The target was a HEAT repeat domain-containing protein from Flavobacteriales, possibly a single domain of it.

Target sequence: MSKHILGLTSKEDGVVSKALRTIHDKGTQASIRPLLEAFAARKDDALREEMLGMLSSMKLSAAEDIFLEALSDPKLAHVAGDILQCLWSCGFMCDGRLALVVEVACQGDFKQAMEGATLLEQVETVQDEKDLLEAQVIVGEAMGDASKKGIAPFLEGMKAHLAMLQDTLM

Starting minibinder sequence: DERRIEALERQIDNLIATLARVREFRARHGDDDEVRFLDRHIERLEEAIERLEEAVAELEEELRRERRRRRR

Structure prediction before any mutation:
């Protein structure tokens, strides 16, 4: 494990800050998951916001699959909304994984549902009809669930967008 | 290349459309915790749009420089 990755979880802010600068300058795809884990574990402060900013502007294409895999990780469930934000902010389209995106959005609170809806809105086309149909089922079930009334505007928006994507298949 | 610029411009347009909808949704909300999430979301959308506009400007300049070099 490289030295700067170990520095991400230091209790000394100066060590964390130096690790972040090293990752910014020389980071590889091996840095992405440790950075995400450090973000998830850190208390809400300026360094945590810097970590999110770096994750949200990743240029490495490998970040997409790492973030998508992280959406299914129970250890990271408390930052699923932030992971969804990273996906749309980096410009990832999540081809073939729309069902995962909407499932995570529909399981979440106001913020998590908003982030998932925003991500879905950036998707212009779909190639995987099964993925689209699964996503539509998930949203439809959530719309019938009275406990999800607090995210209803996002459910309505996702339903409409999925219908638009279905039209691109035809 | 030109395809990359076109893809970025479509992404910018999509984010601008999302931003407009979030601003409209924000305008209908009072002062609560949801407002704070909406305000922060607007800021992040604006920041993402700015980053993409800068990327387009850089690619357009590179393309212009390449065209000048090929003419010489």
């Amino acid at each position: 494990m490289s030295k700067h990755i170990l520095g991400l979880t230091s209790k000394e802010d100066g060590v964390v800050s130096k690790a972040l600068r090293t990752i910014h300058d020389k980071g590889t795809q091996a840095s992405i998951r440790p950075l995400l884990e450090a973000f998830a574990a850190r208390k809400d402060d300026a360094l945590r916001e810097e970590m999110l900013g770096m994750l949200s502007s990743m240029k490495l294409s490998a970040a997409e699959d790492i973030f998508l895999e992280a959406l299914s990780d129970p250890k990271l469930a408390h930052v699923a909304g932030d992971i969804l934000q990273c996906l749309w902010s980096c410009g990832f389209m999540c081809d073939g994984r729309l069902a995962l995106v909407v499932e995570v959005a529909c399981q979440g609170d106001f913020k998590q549902a908003m982030e998932g809806a925003t991500l879905l809105e950036q998707v212009e086309t779909v190639q995987d009809e099964k993925d689209l149909l699964e996503a539509q089922v998930i949203v439809g079930e959530a719309m019938g669930d009275a406990s999800k009334k607090g995210i209803a505007p996002f459910l309505e928006g996702m339903k409409a967008h999925l219908a638009m994507l279905q039209d691109t298949l035809m | 290349d030109e395809r990359r610029i076109e893809a970025l411009e479509r992404q910018i347009d999509n984010l601008i459309a999302t931003l407009a909808r979030v601003r409209e949704f924000r305008a209908r909300h009072g002062d609560d915790d949801e407002v704070r999430f909406l305000d922060r979301h607007i800021e992040r959308l604006e920041e993402a749009i700015e980053r993409l506009e800068e990327a387009v400007a850089e690619l357009e300049e590179e393309l212009r420089r390449e065209r000048r070099r090929r003419r010489r």

All structures and binding effects described here were predicted rather than measured, and may be mistaken.

## Variant 1: R10I, L15I, T18E

These three replacements in binder helix 1 left the score about level with that of the starting design, which remained the template (the best design so far). I10 lost the arginine's salt bridge to target E124, and I15 only grazed target Q122, whereas leucine had rested against both W88 and Q122. E18 traded hydrogen bonds to target E121 and Q122 for one to T118, bringing its charge close to that of E121. Binder R51 also lost a hydrogen bond to the target S56 backbone. The contacts did not explain why these losses were tolerated.

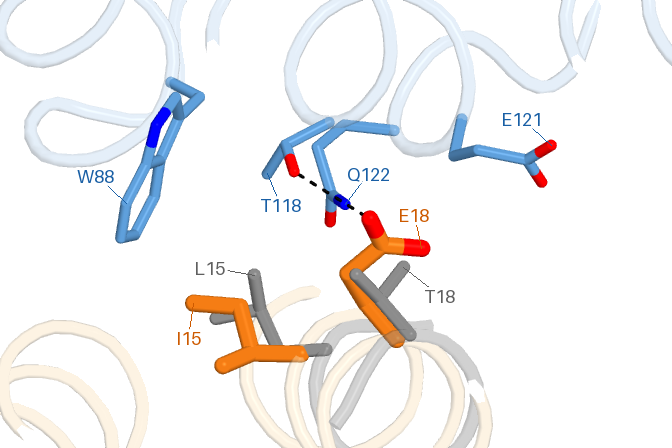
T18E and L15I near target W88, T118, E121 and Q122, with old side chains in gray, new ones in orange and target residues in blue. These views use one predicted model apiece and draw its polar contacts as dashes; only those that persist from model to model count as bonds in the text.

## Variant 2: R21Y, E34L, L38G

This combination was computed to be strongly unfavorable and was discarded. No reliable binding arrangement was obtained. In the template, R21 on helix 1 formed a salt bridge with target E121, while E34 and L38 on helix 2 lay against target F110. Tyrosine lacks the positive charge, and glycine both removes a side chain and tends to weaken helices, but the individual effects could not be separated.

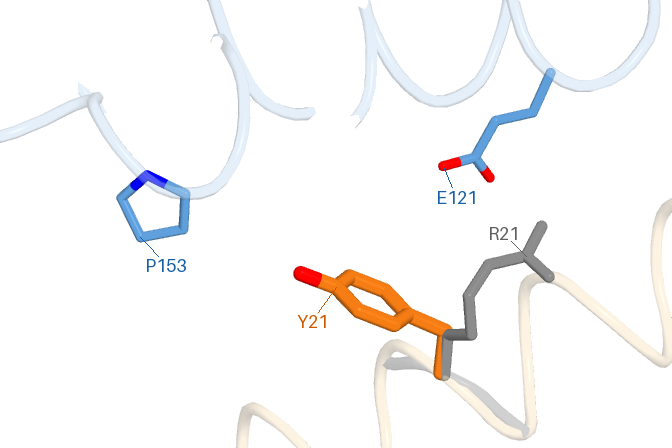
R21Y near target E121 and P153, with the variant superimposed on the template's pose.

## Variant 3: T18I

T18I, in helix 1, was far inferior by the score, and the complex could not be modelled with confidence. The template's threonine was hydrogen-bonded to target E121 and Q122. Isoleucine is similarly branched but has no hydroxyl. Since glutamate had been tolerated here in variant 1, albeit with other replacements, the position probably needed a side chain capable of hydrogen bonding.

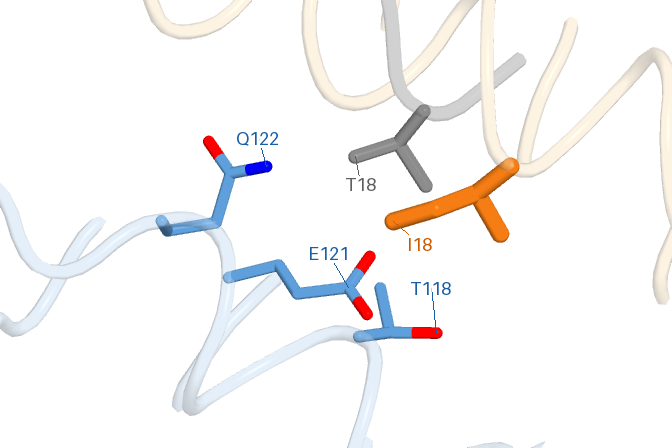
T18I beside target T118, E121 and Q122.

## Variant 4: Q11A

Replacing Q11 in helix 1 with alanine was computed to be highly unfavorable. Glutamine had made only glancing contact with target W88, G91 and Q122. Alanine sat against G91, and binder F25 lost contact with target F110. A longer, polar side chain may have helped to seat the helix, although such modest contact changes did not readily explain so large a penalty.

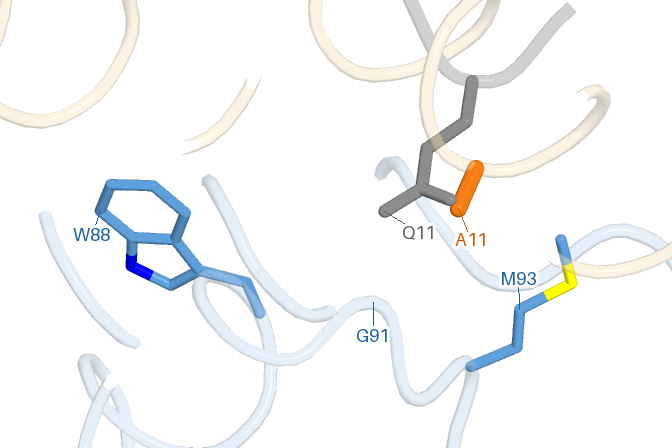
Q11A near target W88, G91 and M93.

## Variant 5: L38W

By the score, L38W in helix 2 was inferior to the template. Leucine had contacted target F110, and tryptophan reached M114 and F154 as well, while binder F25 lost its contact with F110. Although an aromatic ring suits such hydrophobic partners chemically, its bulk may have disturbed the fit of the two binder helices around F110.

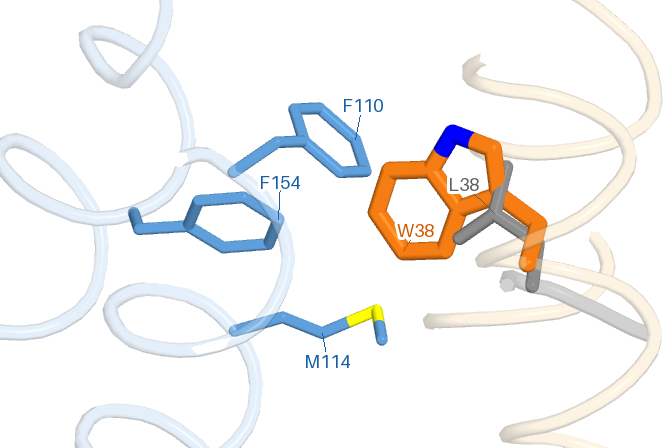
L38W among target F110, M114 and F154.

## Variant 6: H41F

H41F, in helix 2, was computed to be very unfavorable and yielded no dependable model of the complex. Histidine had nestled among target W88, M114 and T118 and formed a hydrogen bond to T118. Phenylalanine retains a flat ring but is larger and lacks the ring nitrogens, suggesting that this site depended on the hydrogen bond, the smaller size or both.

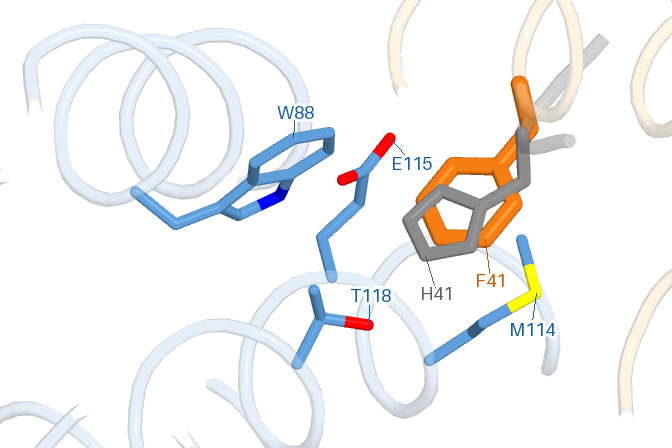
H41F surrounded by target W88, M114, E115 and T118.

## Variant 7: L38F

Phenylalanine in place of L38 was inferior by the score, and the starting design remained the template. The ring kept the contact with target F110 and added M114, but binder F25 again parted from F110. Both aromatic replacements thus extended the contacts of this helix 2 position yet fared worse, consistent with a space better matched to leucine.

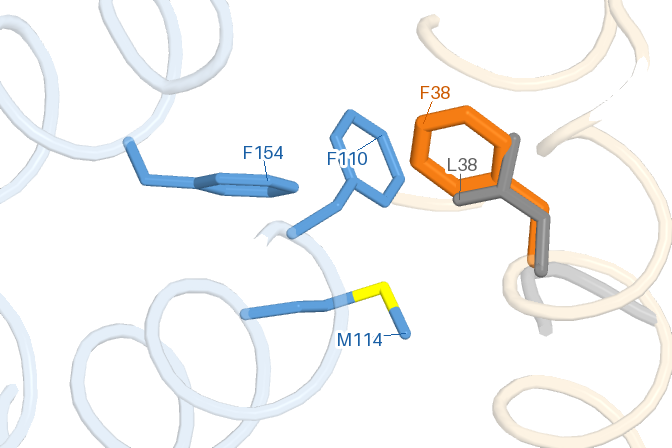
L38F beside target F110, M114 and F154.

## Variant 8: F25M

F25M, in helix 1, was computed to be favorable and became the template. Phenylalanine had lain against target F110 and P153, whereas methionine contacted F154. Binder T18 also gained a close contact with target T118. The flexible hydrophobic chain may have let helix 1 settle more comfortably than the rigid ring did. Position 25 had now left F110 in a better design too, so that loss alone was unlikely to explain variants 4, 5 and 7.

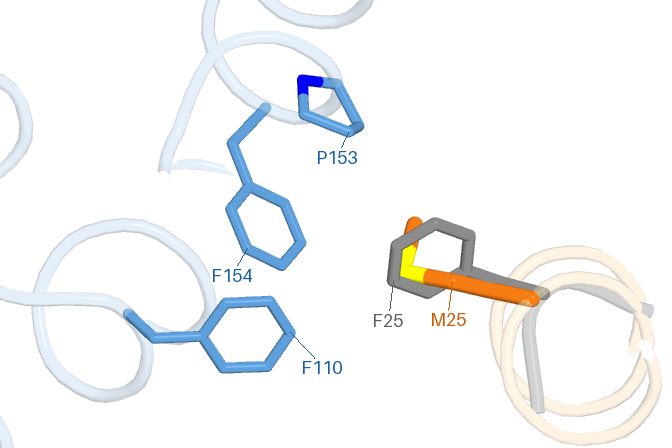
F25M near target F110, P153 and F154.

## Variant 9: Q11R, H29N, R44D

Together, these replacements were superior by the score, and all three joined F25M in the template. In helix 1, R11 brushed target S89 and C90 in addition to the glutamine's light contacts with W88, G91 and Q122. In the binder's loop, N29 only skimmed target F110, as histidine had.

In helix 2, R44 had formed a salt bridge with target E49 and contacted Q85 in the preceding template. D44 instead hydrogen-bonded to Q85 and lay against W88, despite the nearby like charge of target E115. The gain could not be assigned to any one replacement.

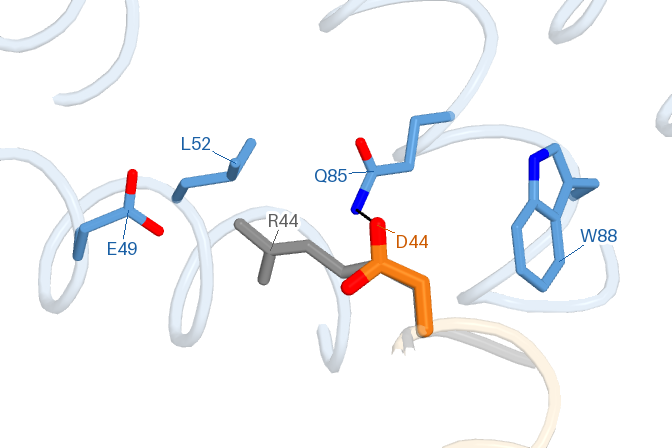
R44D near target E49, L52, Q85 and W88.

## Variant 10: R40L

R40L, in helix 2, was markedly inferior by the score. Arginine had formed a salt bridge with target E49, whereas the shorter, uncharged leucine made no persistent contact with the target. Loss of that charge pair was the likely cause, perhaps compounded by position 44 no longer offering E49 a positive partner.

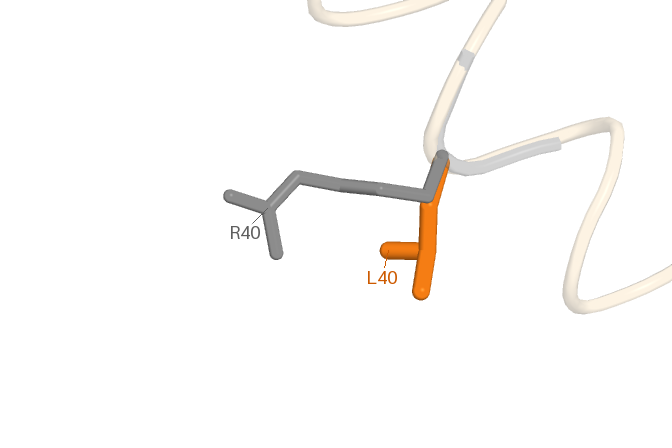
R40L, with the template binder superimposed on the new pose and no target residue near enough to be drawn.

## Variant 11: R40Q, L45M, A48M

These helix 2 replacements were computed to be strongly unfavorable, and the binder's placement was uncertain. Glutamine, like leucine before it, could not preserve the salt bridge from R40 to target E49. L45 and A48 had both rested against target W88, where methionines may have fitted poorly. The lost charge might have sufficed to explain the result, so the methionines could not be judged separately.

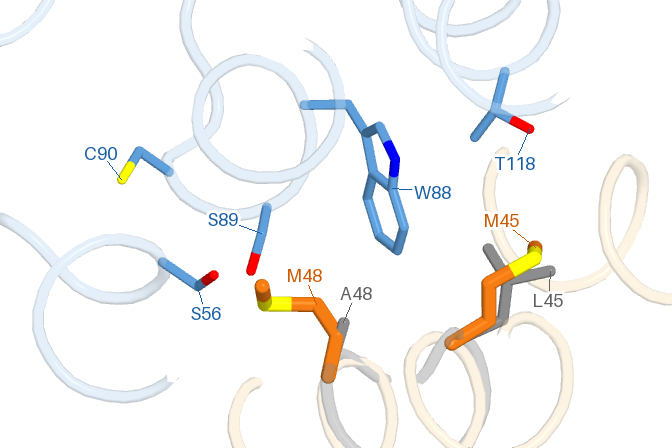
A48M and L45M near target S56, W88, S89, C90 and T118, with the variant superimposed on the template's pose.

## Variant 12: E34H, F37Q, D44N

This set of helix 2 replacements was computed to be roughly neutral and was not retained. H34 kept the glutamate's contact with target F110. F37 had lain against target F110 and K111, and Q37 maintained the first contact while hydrogen-bonding to the K111 backbone. N44 stayed against target W88, losing both the hydrogen bond to Q85 and the like-charge pairing with E115. Either these positions were permissive or gains and losses cancelled.

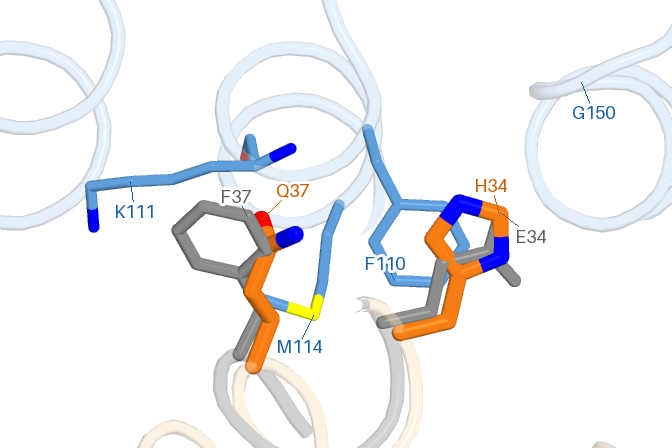
F37Q and E34H near target F110, K111, M114 and G150.

## Variant 13: D44M

D44M was comparable to the template by the score, and aspartate was kept. Methionine lay against target Q85 and W88, without the hydrogen bond to Q85 or the negative charge near E115. Nonpolar contact and relief of repulsion may have offset the lost bond. Together with N44, this suggested that this helix 2 position did not require an acidic residue.

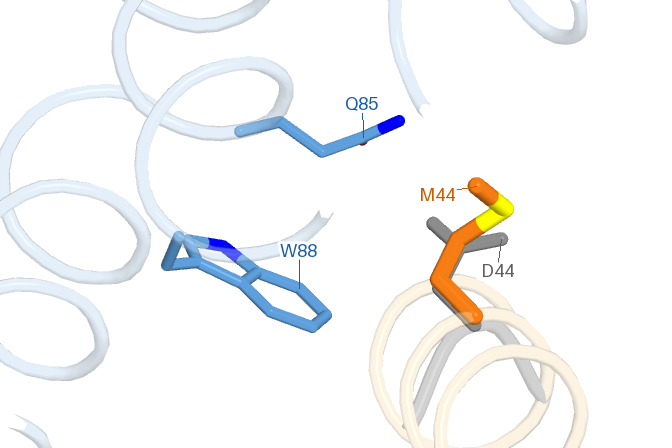
D44M beside target Q85 and W88.

## Variant 14: R10K, L45W, A48I

The variant bearing these replacements was far inferior by the score, and no trustworthy complex was predicted. Lysine preserved the charge with which R10, in helix 1, had paired with target E124. In helix 2, tryptophan and isoleucine enlarged two side chains that had lain against target W88. Crowding there was a plausible cause, particularly as variant 1 had tolerated losing the R10 salt bridge, but no replacement was isolated.

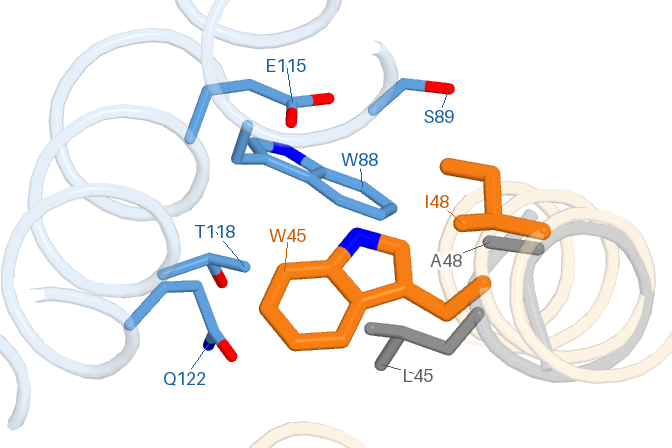
L45W and A48I near target W88, S89, E115, T118 and Q122, with the variant superimposed on the template's pose.

## Variant 15: E34N, L38P, L45M

Combining these helix 2 replacements was computed to be highly unfavorable, and the binder adopted a different pose. E34 and L38 had contacted target F110, but neither N34 nor P38 kept a stable target contact. Position 45 moved from target W88 to F110 and M114. Proline lacks the backbone NH needed for helical hydrogen bonding and may have distorted the helix, although it was not tested alone.

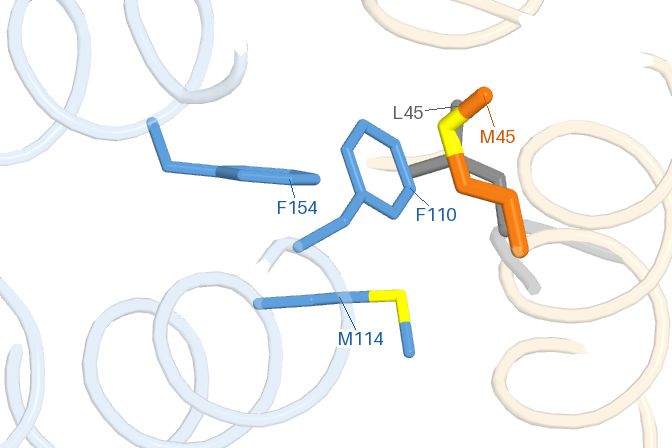
L45M near target F110, M114 and F154, with the template binder superimposed on the new pose.

## Variant 16: L15I

On its own, L15I in helix 1 was computed to be about neutral, and the template was unchanged. As in variant 1, leucine's contacts with target W88 and Q122 gave way to a faint contact with Q122. Those contacts apparently contributed little that isoleucine could not make up.

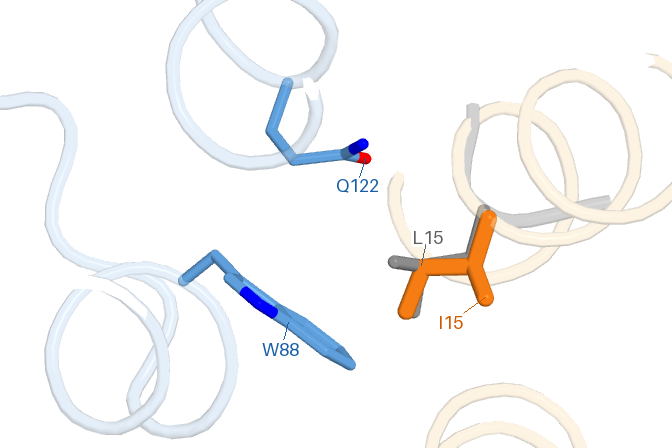
L15I beside target W88 and Q122.

## Final design and target preferences

The best design was variant 9, carrying Q11R, F25M, H29N and R44D. It was superior to the starting design by the score, and its interface was predicted with confidence.

Final sequence: DERRIEALERRIDNLIATLARVREMRARNGDDDEVRFLDRHIEDLEEAIERLEEAVAELEEELRRERRRRRR

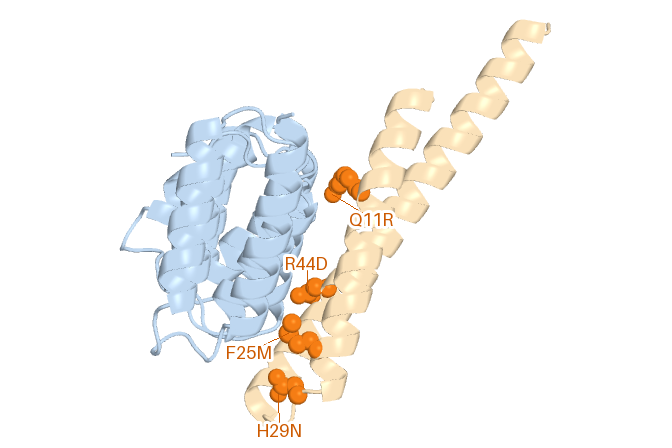
The final complex, with the target in pale blue, the binder in pale orange and side chains differing from the start as orange spheres.

The predictions favored a binder that combined specific polar contacts with moderately sized hydrophobic side chains. Single replacements gave the clearest support for binder R40 opposite target E49, H41 among W88, M114 and T118, and a hydrogen-bonding residue at position 18 beside E121 and Q122. Nonpolar replacements at these sites were all heavily penalized, as was alanine at position 11. Binder R21 paired with target E121, and R10 and N14 with E124, but their individual importance was not established.

At the target's F110, M114 and F154 patch, the predictions favored methionine over phenylalanine at binder position 25 and leucine over aromatics at 38. Binder L45 and A48 lay against target W88, and every combination that altered them fared much worse. Positions 15 and 44, and less certainly 34 and 37, allowed some variation. The changes to avoid were removing the polar anchors, enlarging position 38 and, on evidence from combinations only, adding bulk at 45 and 48 or placing glycine or proline within helix 2.